The starting design is a nanobody that sits against its target, peptide deformylase, with all three CDR loops in contact and CDR3 making the most extensive contribution.

Target sequence: MEADPQSLEIVIHPHEVLRQQAEPVAAVTDEVRGVAGRMIELMHEAPGVGLAAPQVGLSWRLFVVNATGEPGDDVVFINPRFIELGRDQDVYDEGCLSLPEITVNVRRPTRAVIEAQGLDGEVFRLESDEFPARVWQHEYDHLDGVLIIDKMSPTDRIANRVALKALEEG

Starting nanobody: QVQLQESGGGLVQPGGSLRLSCAASGDISRILVLGWYRQSPGKQRELVATISNKGRTKHVYSVKGRFTISRENAKNAWYLQMNSLKPEDTGVYYCHAPLGVEIQSWGQGTQVTVSS

Co-folded model of the target and the binder:
């Protein structure tokens, strides 16, 4: 049974799928290509620079990124893994399409080397010490059921308390 | 949410100059990349330039050498200096800031018209 790409929509915390460990994609099929294409559309409509399959209700190890906003810069990451994460870290603001009104100062490695399969099924490798590295790490966390609200400082917890309570009760 | 407001657009002759400003309602020093985009009549919005929190700039080839992006964190603002303007540069210019991953903030847009 195939997932219907046109029925996909962004799910909001505390939806259960956001906390699951996503499963590897066994093969890059037409279903996988169709879902990835729809996720790219949803990412641009939001608008966003990244979106993970759990955020559209699918427990798959797949995310999409477009860090520049250019139509030709969409990248699909299937079964991603980090080959290397740098030791230097920075703290920057992050938001999440599944956590409206939430902003968190998140500490992450500044450099990453990531490996994944593309839509052709071939493995590729990317390296960055700029914004894309942070995006990849954010989307990768979704595949392990990790949200930025797990990374809040005490100050962030106070600042986001009302918005987070509204999401969880609403 | 950081809100963005552009200013500095207008009507200018070919070869002229304009300086666009984007004012942010919050602290931009914690935002990794700030940008300017434009939308020409009948076209999709396209990137013009970006500047990182470390000052690294990128300009698309069609504006390279003519446009310069800059940021002034102390004023929570960034700018696009546009020189040697051409009719092809006509469009609505938007400032842009991703709020980390997945969420973006866009200004309302400012019209730039280059015509004789």
């Amino acid at each position: 049974m195939e997932a219907d790409p046109q029925s996909l929509e962004i799910v909001i915390h505390p939806h259960e799928v956001l906390r699951q460990q996503a499963e590897p994609v066994a093969a890059v099929t037409d279903e996988v290509r169709g879902v990835a294409g729809r996720m790219i559309e949803l990412m641009h409509e939001a608008p966003g620079v990244g979106l993970a399959a759990p955020q559209v209700g699918l427990s798959w190890r797949l995310f999409v990124v477009n860090a520049t906003g250019e139509p030709g810069d969409d990248v699909v990451f299937i079964n991603p893994r980090f080959i290397e994460l740098g030791r230097d870290q920075d703290v920057y603001d992050e938001g999440c399409l599944s956590l409206p009104e939430i902003t968190v100062n998140v500490r992450r490695p500044t450099r990453a080397v990531i490996e994944a399969q593309g839509l052709d099924g071939e493995v590729f490798r990317l390296e960055s010490d700029e914004f894309p590295a942070r995006v990849w790490q954010h989307e990768y966390d979704h595949l392990d059921g990790v949200l930025i609200i797990d990374k809040m400082s005490p100050t962030d917890r106070i600042a986001n308390r009302v918005a987070l309570k509204a999401l969880e009760e609403g | 949410q950081v809100q963005l407001q552009e200013s500095g657009g207008g009507l200018v002759q070919p070869g002229g100059s304009l300086r666009l400003s984007c004012a942010a309602s919050g602290d931009i020093s914690r935002i990794l990349v700030l940008g300017w985009y434009r939308q020409s009549p009948g076209k999709q919005r396209e990137l013009v330039a970006t500047i990182s929190n470390k000052g690294r700039t990128k300009h698309v080839y069609s504006v390279k050498g003519r446009f310069t992006i800059s940021r002034e964190n102390a004023k929570n603002a960034w700018y696009l200096q546009m020189n040697s303007l051409k009719p092809e540069d006509t469009g609505v210019y938007y400032c842009h800031a991703p709020l980390g991953v997945e969420i973006q903030s866009w200004g309302q847009g400012t019209q730039v018209t280059v015509s004789s």

Numbering runs sequentially along each chain, without an antibody scheme. In CDR3, L99 and G100 form backbone hydrogen bonds with target G95 and D93, V101 rests against target helix residues R134, V135 and H138, and E102 reaches target H138 and E139. Binder L32 and V33 in CDR1 join P98 around target F131. From CDR2, N53 hydrogen-bonds to target Y92 and R56 forms a salt bridge with target E130.

All structures and binding outcomes here are computed predictions, not measurements. Each candidate is made from, and compared with, the best design so far, called the parent sequence.

What does L99I do in CDR3? Predicted affinity rises, and this candidate becomes the parent sequence. I99 keeps the backbone hydrogen bond to target G95 and adds packing against target D93 and E94. Isoleucine branches closer to the backbone than leucine, which may fit this stretch of the target more snugly.

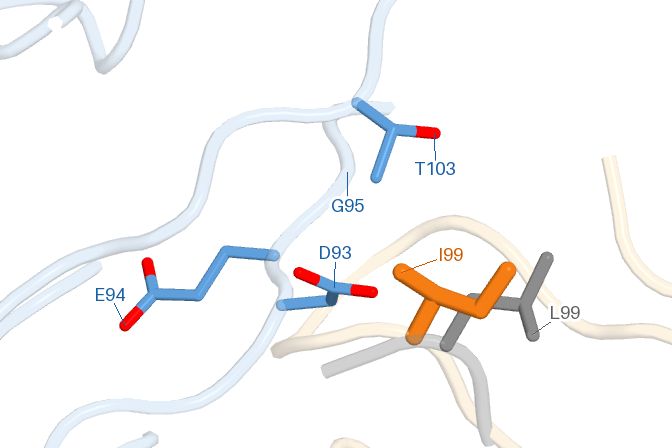
L99I is shown with the old side chain in gray, the new one in orange, and target D93, E94 and G95 in blue. The close-ups each come from a single predicted structure, whose polar contacts are dashed; a bond that most other predictions lack is treated as absent in the text.

How does V33W fare in CDR1? It is predicted to be severely damaging and is dropped. V33 lies against target F131, whereas the tryptophan candidate cannot be placed reliably on the target. A plausible reading is that the indole ring is too large for the space valine fills.

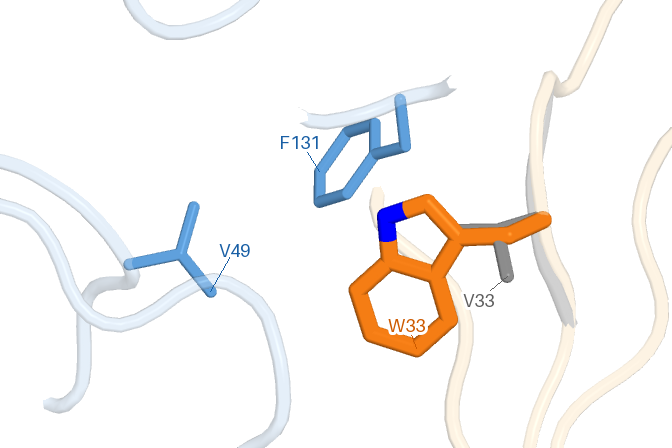
V33W is laid onto the parent's pose beside target V49 and F131.

What happens when L32M in CDR1 comes with P98Y in CDR3? The pair ranks far better, and both replacements enter the parent sequence. M32 keeps leucine's contacts with target Y92 and F131 and also reaches R134. Y98 stays against target F131, as proline did, and extends to V49. A flexible methionine and a broad aromatic ring may cover this largely nonpolar patch more fully, though neither can be credited alone.

The nanobody also shifts. Binder S52 gains a hydrogen bond to target E130, and binder K54 gains a salt bridge to target D129 and a hydrogen bond to its backbone. Binder R30 gives up its packing and backbone hydrogen bond with target D93, and binder N53 stops packing against target Y92.

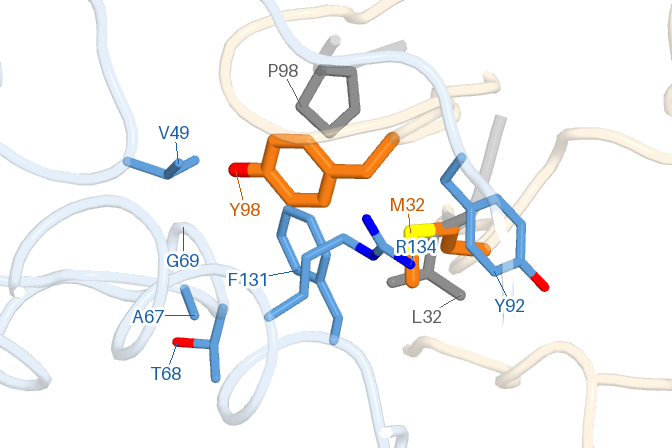
L32M and P98Y appear with target V49, Y92, F131 and R134.

How do V33A in CDR1 and V101A in CDR3 act together? They are predicted to weaken binding greatly, so the parent sequence stands. V33 touches target F131, while V101 nestles among target E94, R134, V135 and H138 and pairs its backbone with D93 and G95. With the alanines, no dependable pose emerges. Lost nonpolar packing is a likely cause, but its share at each site is unknown.

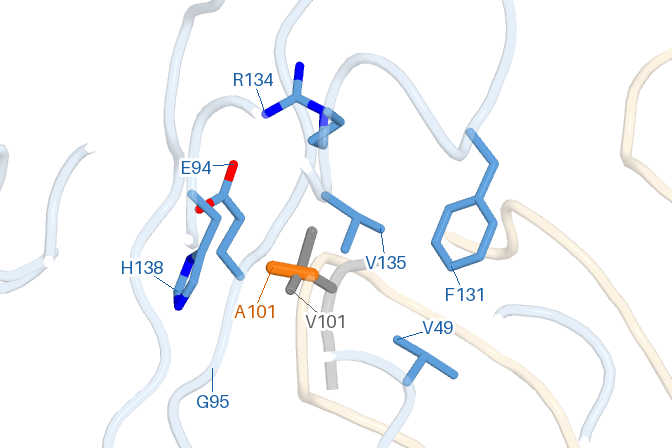
V101A is drawn among target E94, R134, V135 and H138.

What is the effect of I103T in CDR3? This candidate ranks far worse and is discarded. In the parent sequence, I103 now lies along target D93 and E94, and with threonine the binding arrangement becomes uncertain. Even acidic residues offer carbon surfaces for packing, which a shorter, more polar side chain may cover poorly.

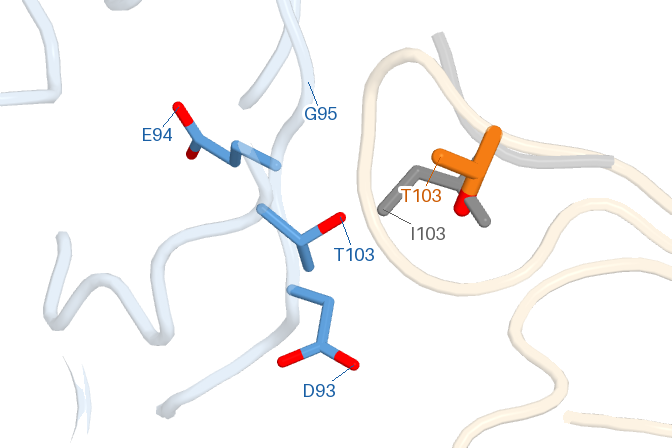
I103T is overlaid on the parent's pose near target D93, E94 and G95.

Where does K54Y in CDR2 lead? Predicted affinity falls, and lysine stays. K54 forms a salt bridge with target D129 and hydrogen-bonds to its backbone, while Y54 instead leans on target E130. Aromatic packing seems a poor exchange for a positive charge beside this acidic loop.

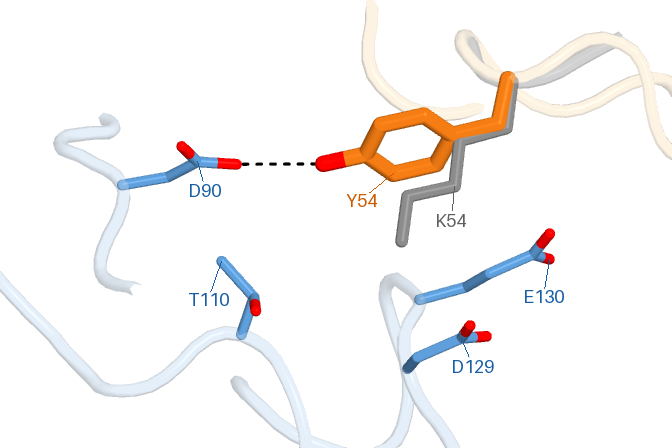
K54Y is shown next to target D129 and E130.

What comes of R30K in CDR1 with S52T in CDR2? The combination is predicted to be harmful and is not kept. R30 forms a salt bridge with target D93 in the parent sequence, and K30 does the same. T52 preserves serine's hydrogen bond to target E130 and adds packing there. These contacts do not explain the decline.

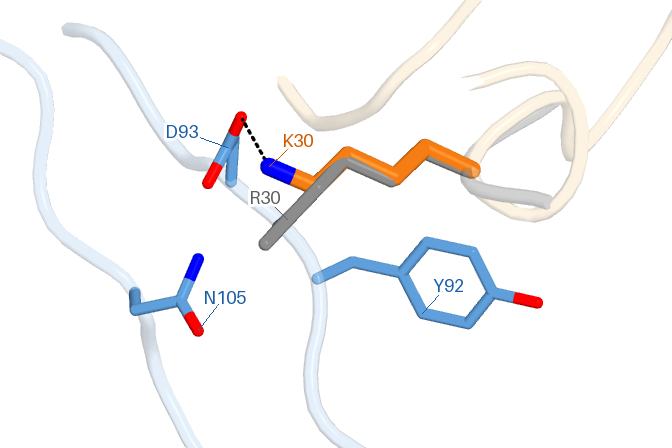
R30K appears beside target Y92, D93 and N105.

How does CDR3 respond to I103R with Q104I? Predicted affinity falls steeply, leaving the parent sequence unchanged. I103 rests on target D93 and E94, and Q104 only grazes target P47, but the candidate has no trustworthy placement. Arginine might seem suited to acidic neighbors, yet this result and I103T both fit a need for hydrophobic packing at 103. Q104I may also contribute.

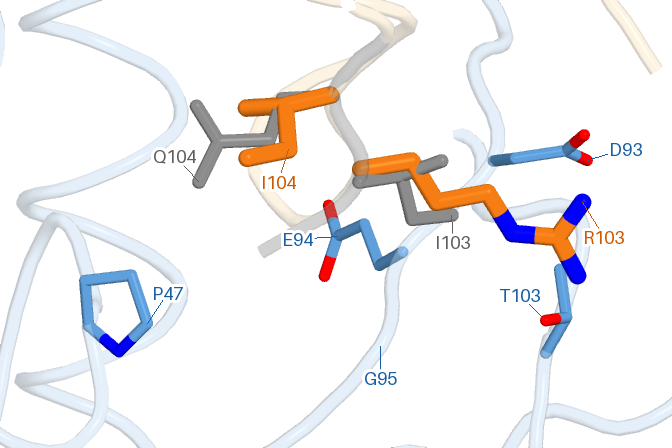
I103R and Q104I are laid onto the parent's pose with target P47, D93 and E94.

What about Y98R and V101T, both in CDR3? Together they are predicted to be highly damaging, and neither is retained. Y98 covers target V49 and F131, and V101 fits against target E94 and the helix bearing H138. The candidate's pose is too uncertain to read. Both replacements add polarity at packing sites, which probably costs the interface, though their effects cannot be separated here.

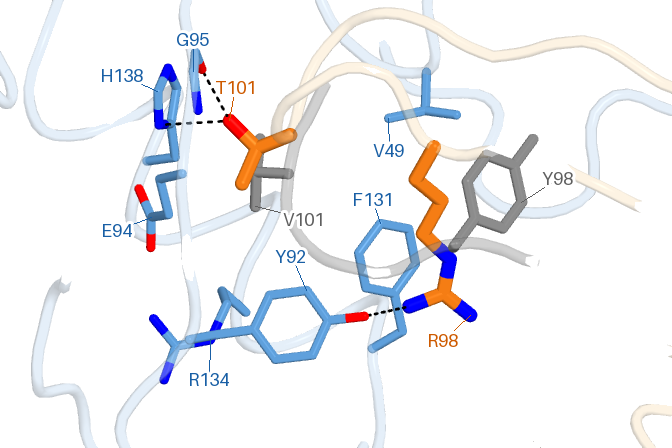
Y98R and V101T are drawn with target V49, E94, F131 and H138.

What follows from S29K and R30H in CDR1? The candidate ranks much worse and is set aside. S29 just brushes target Y92, and K29 finds no lasting partner. H30 loses arginine's salt bridge to target D93 and makes only glancing contact with Y92. Histidine is shorter and mostly uncharged, so the lost charge pairing is a reasonable suspect, although S29K is not ruled out.

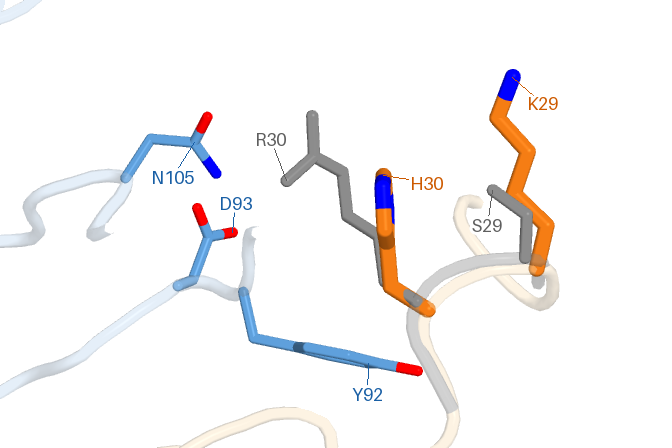
S29K and R30H are shown near target Y92, D93 and N105.

How does Y98V play out in CDR3? It is predicted to weaken binding sharply, so tyrosine remains. Y98 spans target V49 and F131, while the valine candidate yields no reliable complex. Being nonpolar appears insufficient here, and the reach and flat face of the ring probably matter.

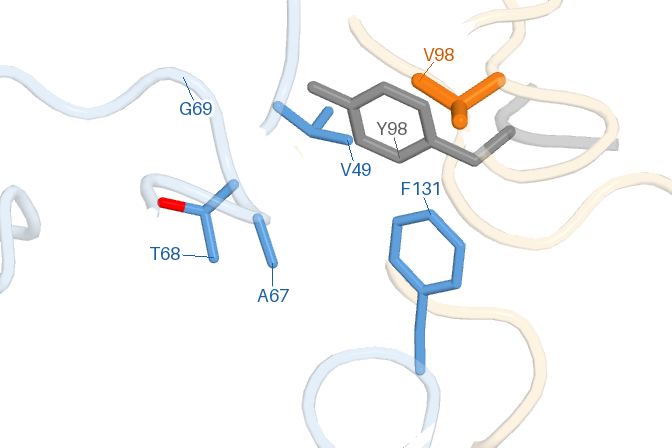
Y98V appears with target V49, A67, T68 and F131.

What does V101N change in CDR3? Predicted affinity falls a long way, and the parent sequence keeps valine. N101 still contacts target E94 and H138, and hydrogen-bonds to H138 and the G95 backbone. However, valine's packing against target R134 and V135 disappears, as does its backbone bond to D93. The new polar contact apparently cannot make up for a close nonpolar fit against the helix.

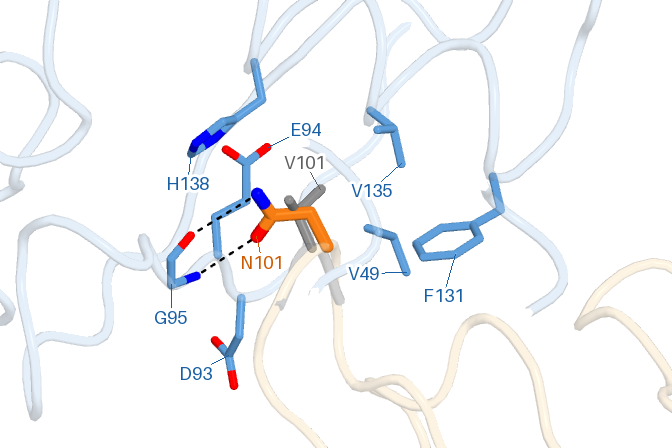
V101N is drawn among target E94, G95, V135 and H138.

How does R30N in CDR1 combine with Y98G in CDR3? The pair is predicted to be very harmful and goes no further. It removes both the charge that pairs with target D93 and the ring that covers target V49 and F131, and no convincing pose results. Glycine may also loosen the loop. The loss agrees with Y98V, but cannot be assigned to position 98 alone.

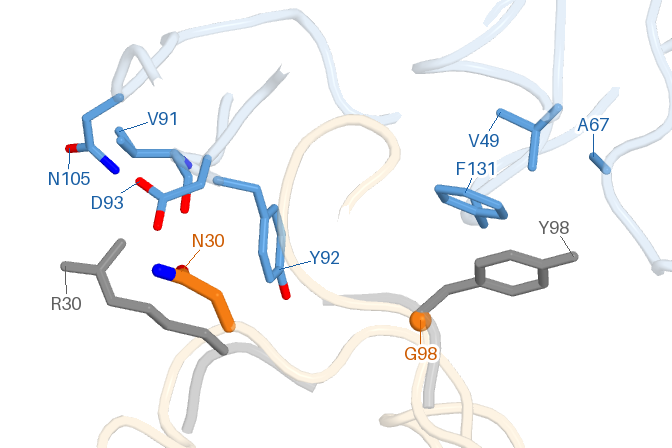
R30N and Y98G are overlaid on the parent's pose beside target V49, D93 and F131.

What does R30L do by itself in CDR1? It ranks far worse, and arginine is kept. L30 still touches target D93 but cannot form a salt bridge, which suggests that charge matters. Charge may not be the whole story, since the candidate carrying R30K and S52T kept the bridge and still declined.

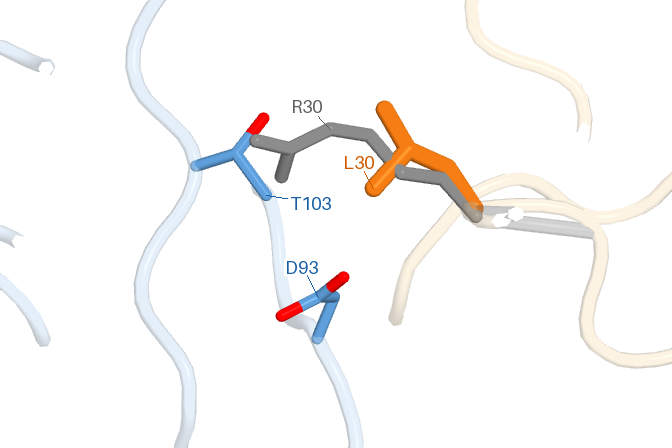
R30L is shown with target D93 and T103, with the old binder laid onto the new pose.

What is the result of E102N in CDR3? It is predicted to be advantageous and joins the parent sequence. Before the replacement, E102 contacts target G48 and G95 and hydrogen-bonds to the backbone of V49 and G50, but lies near the like-charged target E139. N102 retains only the bond to target V49, while binder I103 gains packing against target G95. Relief of charge repulsion plausibly outweighs the lost contacts.

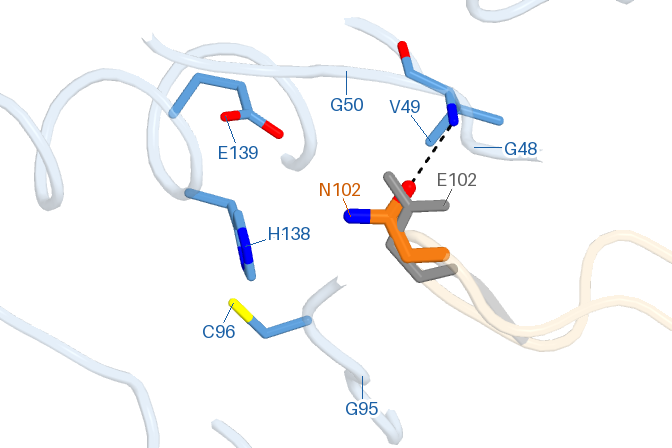
E102N appears with target G48, V49, G50, G95 and E139.

How does V101T fare alone in CDR3 of this parent sequence? It is predicted to weaken binding and is not adopted. T101 preserves the backbone bond to target G95 and packing with E94 and H138, but loses R134 and V135. Elsewhere, binder framework residue L47 meets target T68, and binder Y98 hydrogen-bonds to the backbone of target A67. Threonine is shaped much like valine, so the decline suggests, as V101N did, that polarity is unwelcome here.

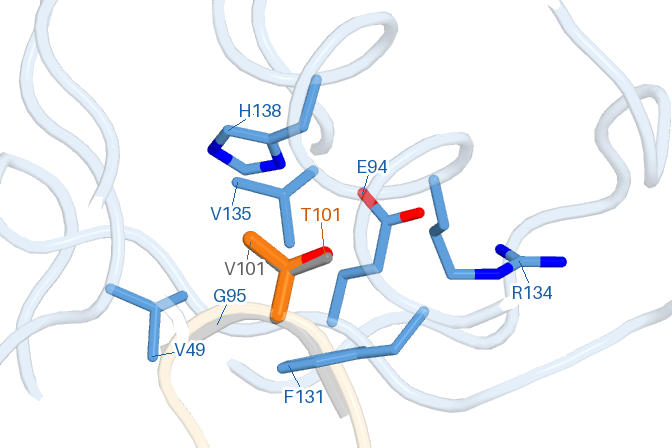
V101T is drawn beside target E94, G95, R134, V135 and H138.

What happens with S29V in CDR1 and R56H in CDR2? They are predicted to be tolerated, ranking about level with the parent sequence, which stays in place. V29 loses serine's faint touch on target Y92. H56 gives up arginine's salt bridges to target D129 and E130, but still packs against E130 and hydrogen-bonds to it. Binder R30 gains a hydrogen bond to target Y92, so gains and losses may roughly cancel.

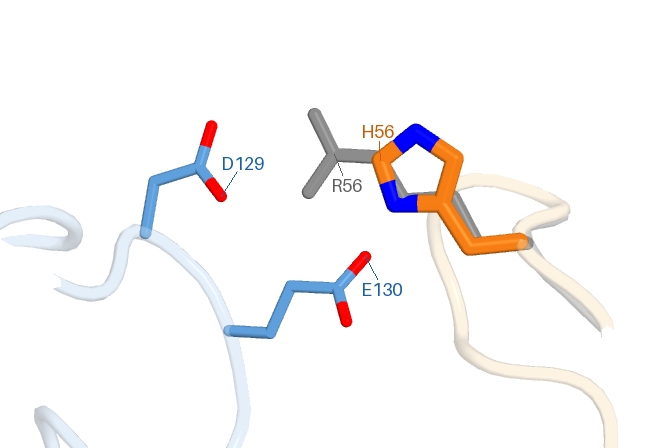
R56H is shown next to target D129 and E130.

The best design overall carries L32M, P98Y, L99I and E102N. It ranks far better than the starting nanobody, and its interface is predicted with confidence.

Final sequence: QVQLQESGGGLVQPGGSLRLSCAASGDISRIMVLGWYRQSPGKQRELVATISNKGRTKHVYSVKGRFTISRENAKNAWYLQMNSLKPEDTGVYYCHAYIGVNIQSWGQGTQVTVSS

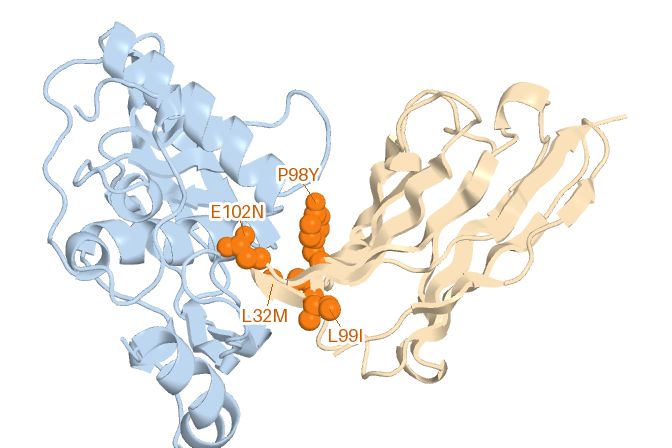
The whole final complex shows the target in pale blue and the binder in pale orange, with side chains that differ from the start as orange spheres.

For this target, the predictions favor a closely fitted nonpolar center with polar edges. Around target F131, they favor a compact valine at binder position 33 and a tyrosine at 98 that also reaches target V49 and T68. Methionine at 32 accompanies them, though its own contribution is never isolated. CDR3 does best with valine at 101 against the target helix and isoleucine at 103 along target D93 to G95. Isoleucine is also preferred to leucine at 99, although it is not among the final design's main contacts. At 102, near target E139, neutral asparagine is favored over glutamate.

At the edge, the acidic target D129 and E130 suit a lysine at binder position 54 and hydrogen-bonding side chains at 52 and 56, where histidine appears able to stand in for R56. Arginine remains the preferred choice at 30, even though its salt bridge to target D93 does not feature in the final interface. The predictions argue against great bulk at 33, polar side chains at 101 or 103, loss of the ring at 98, a negative charge at 102, and removal of the positive charge at 30 or 54.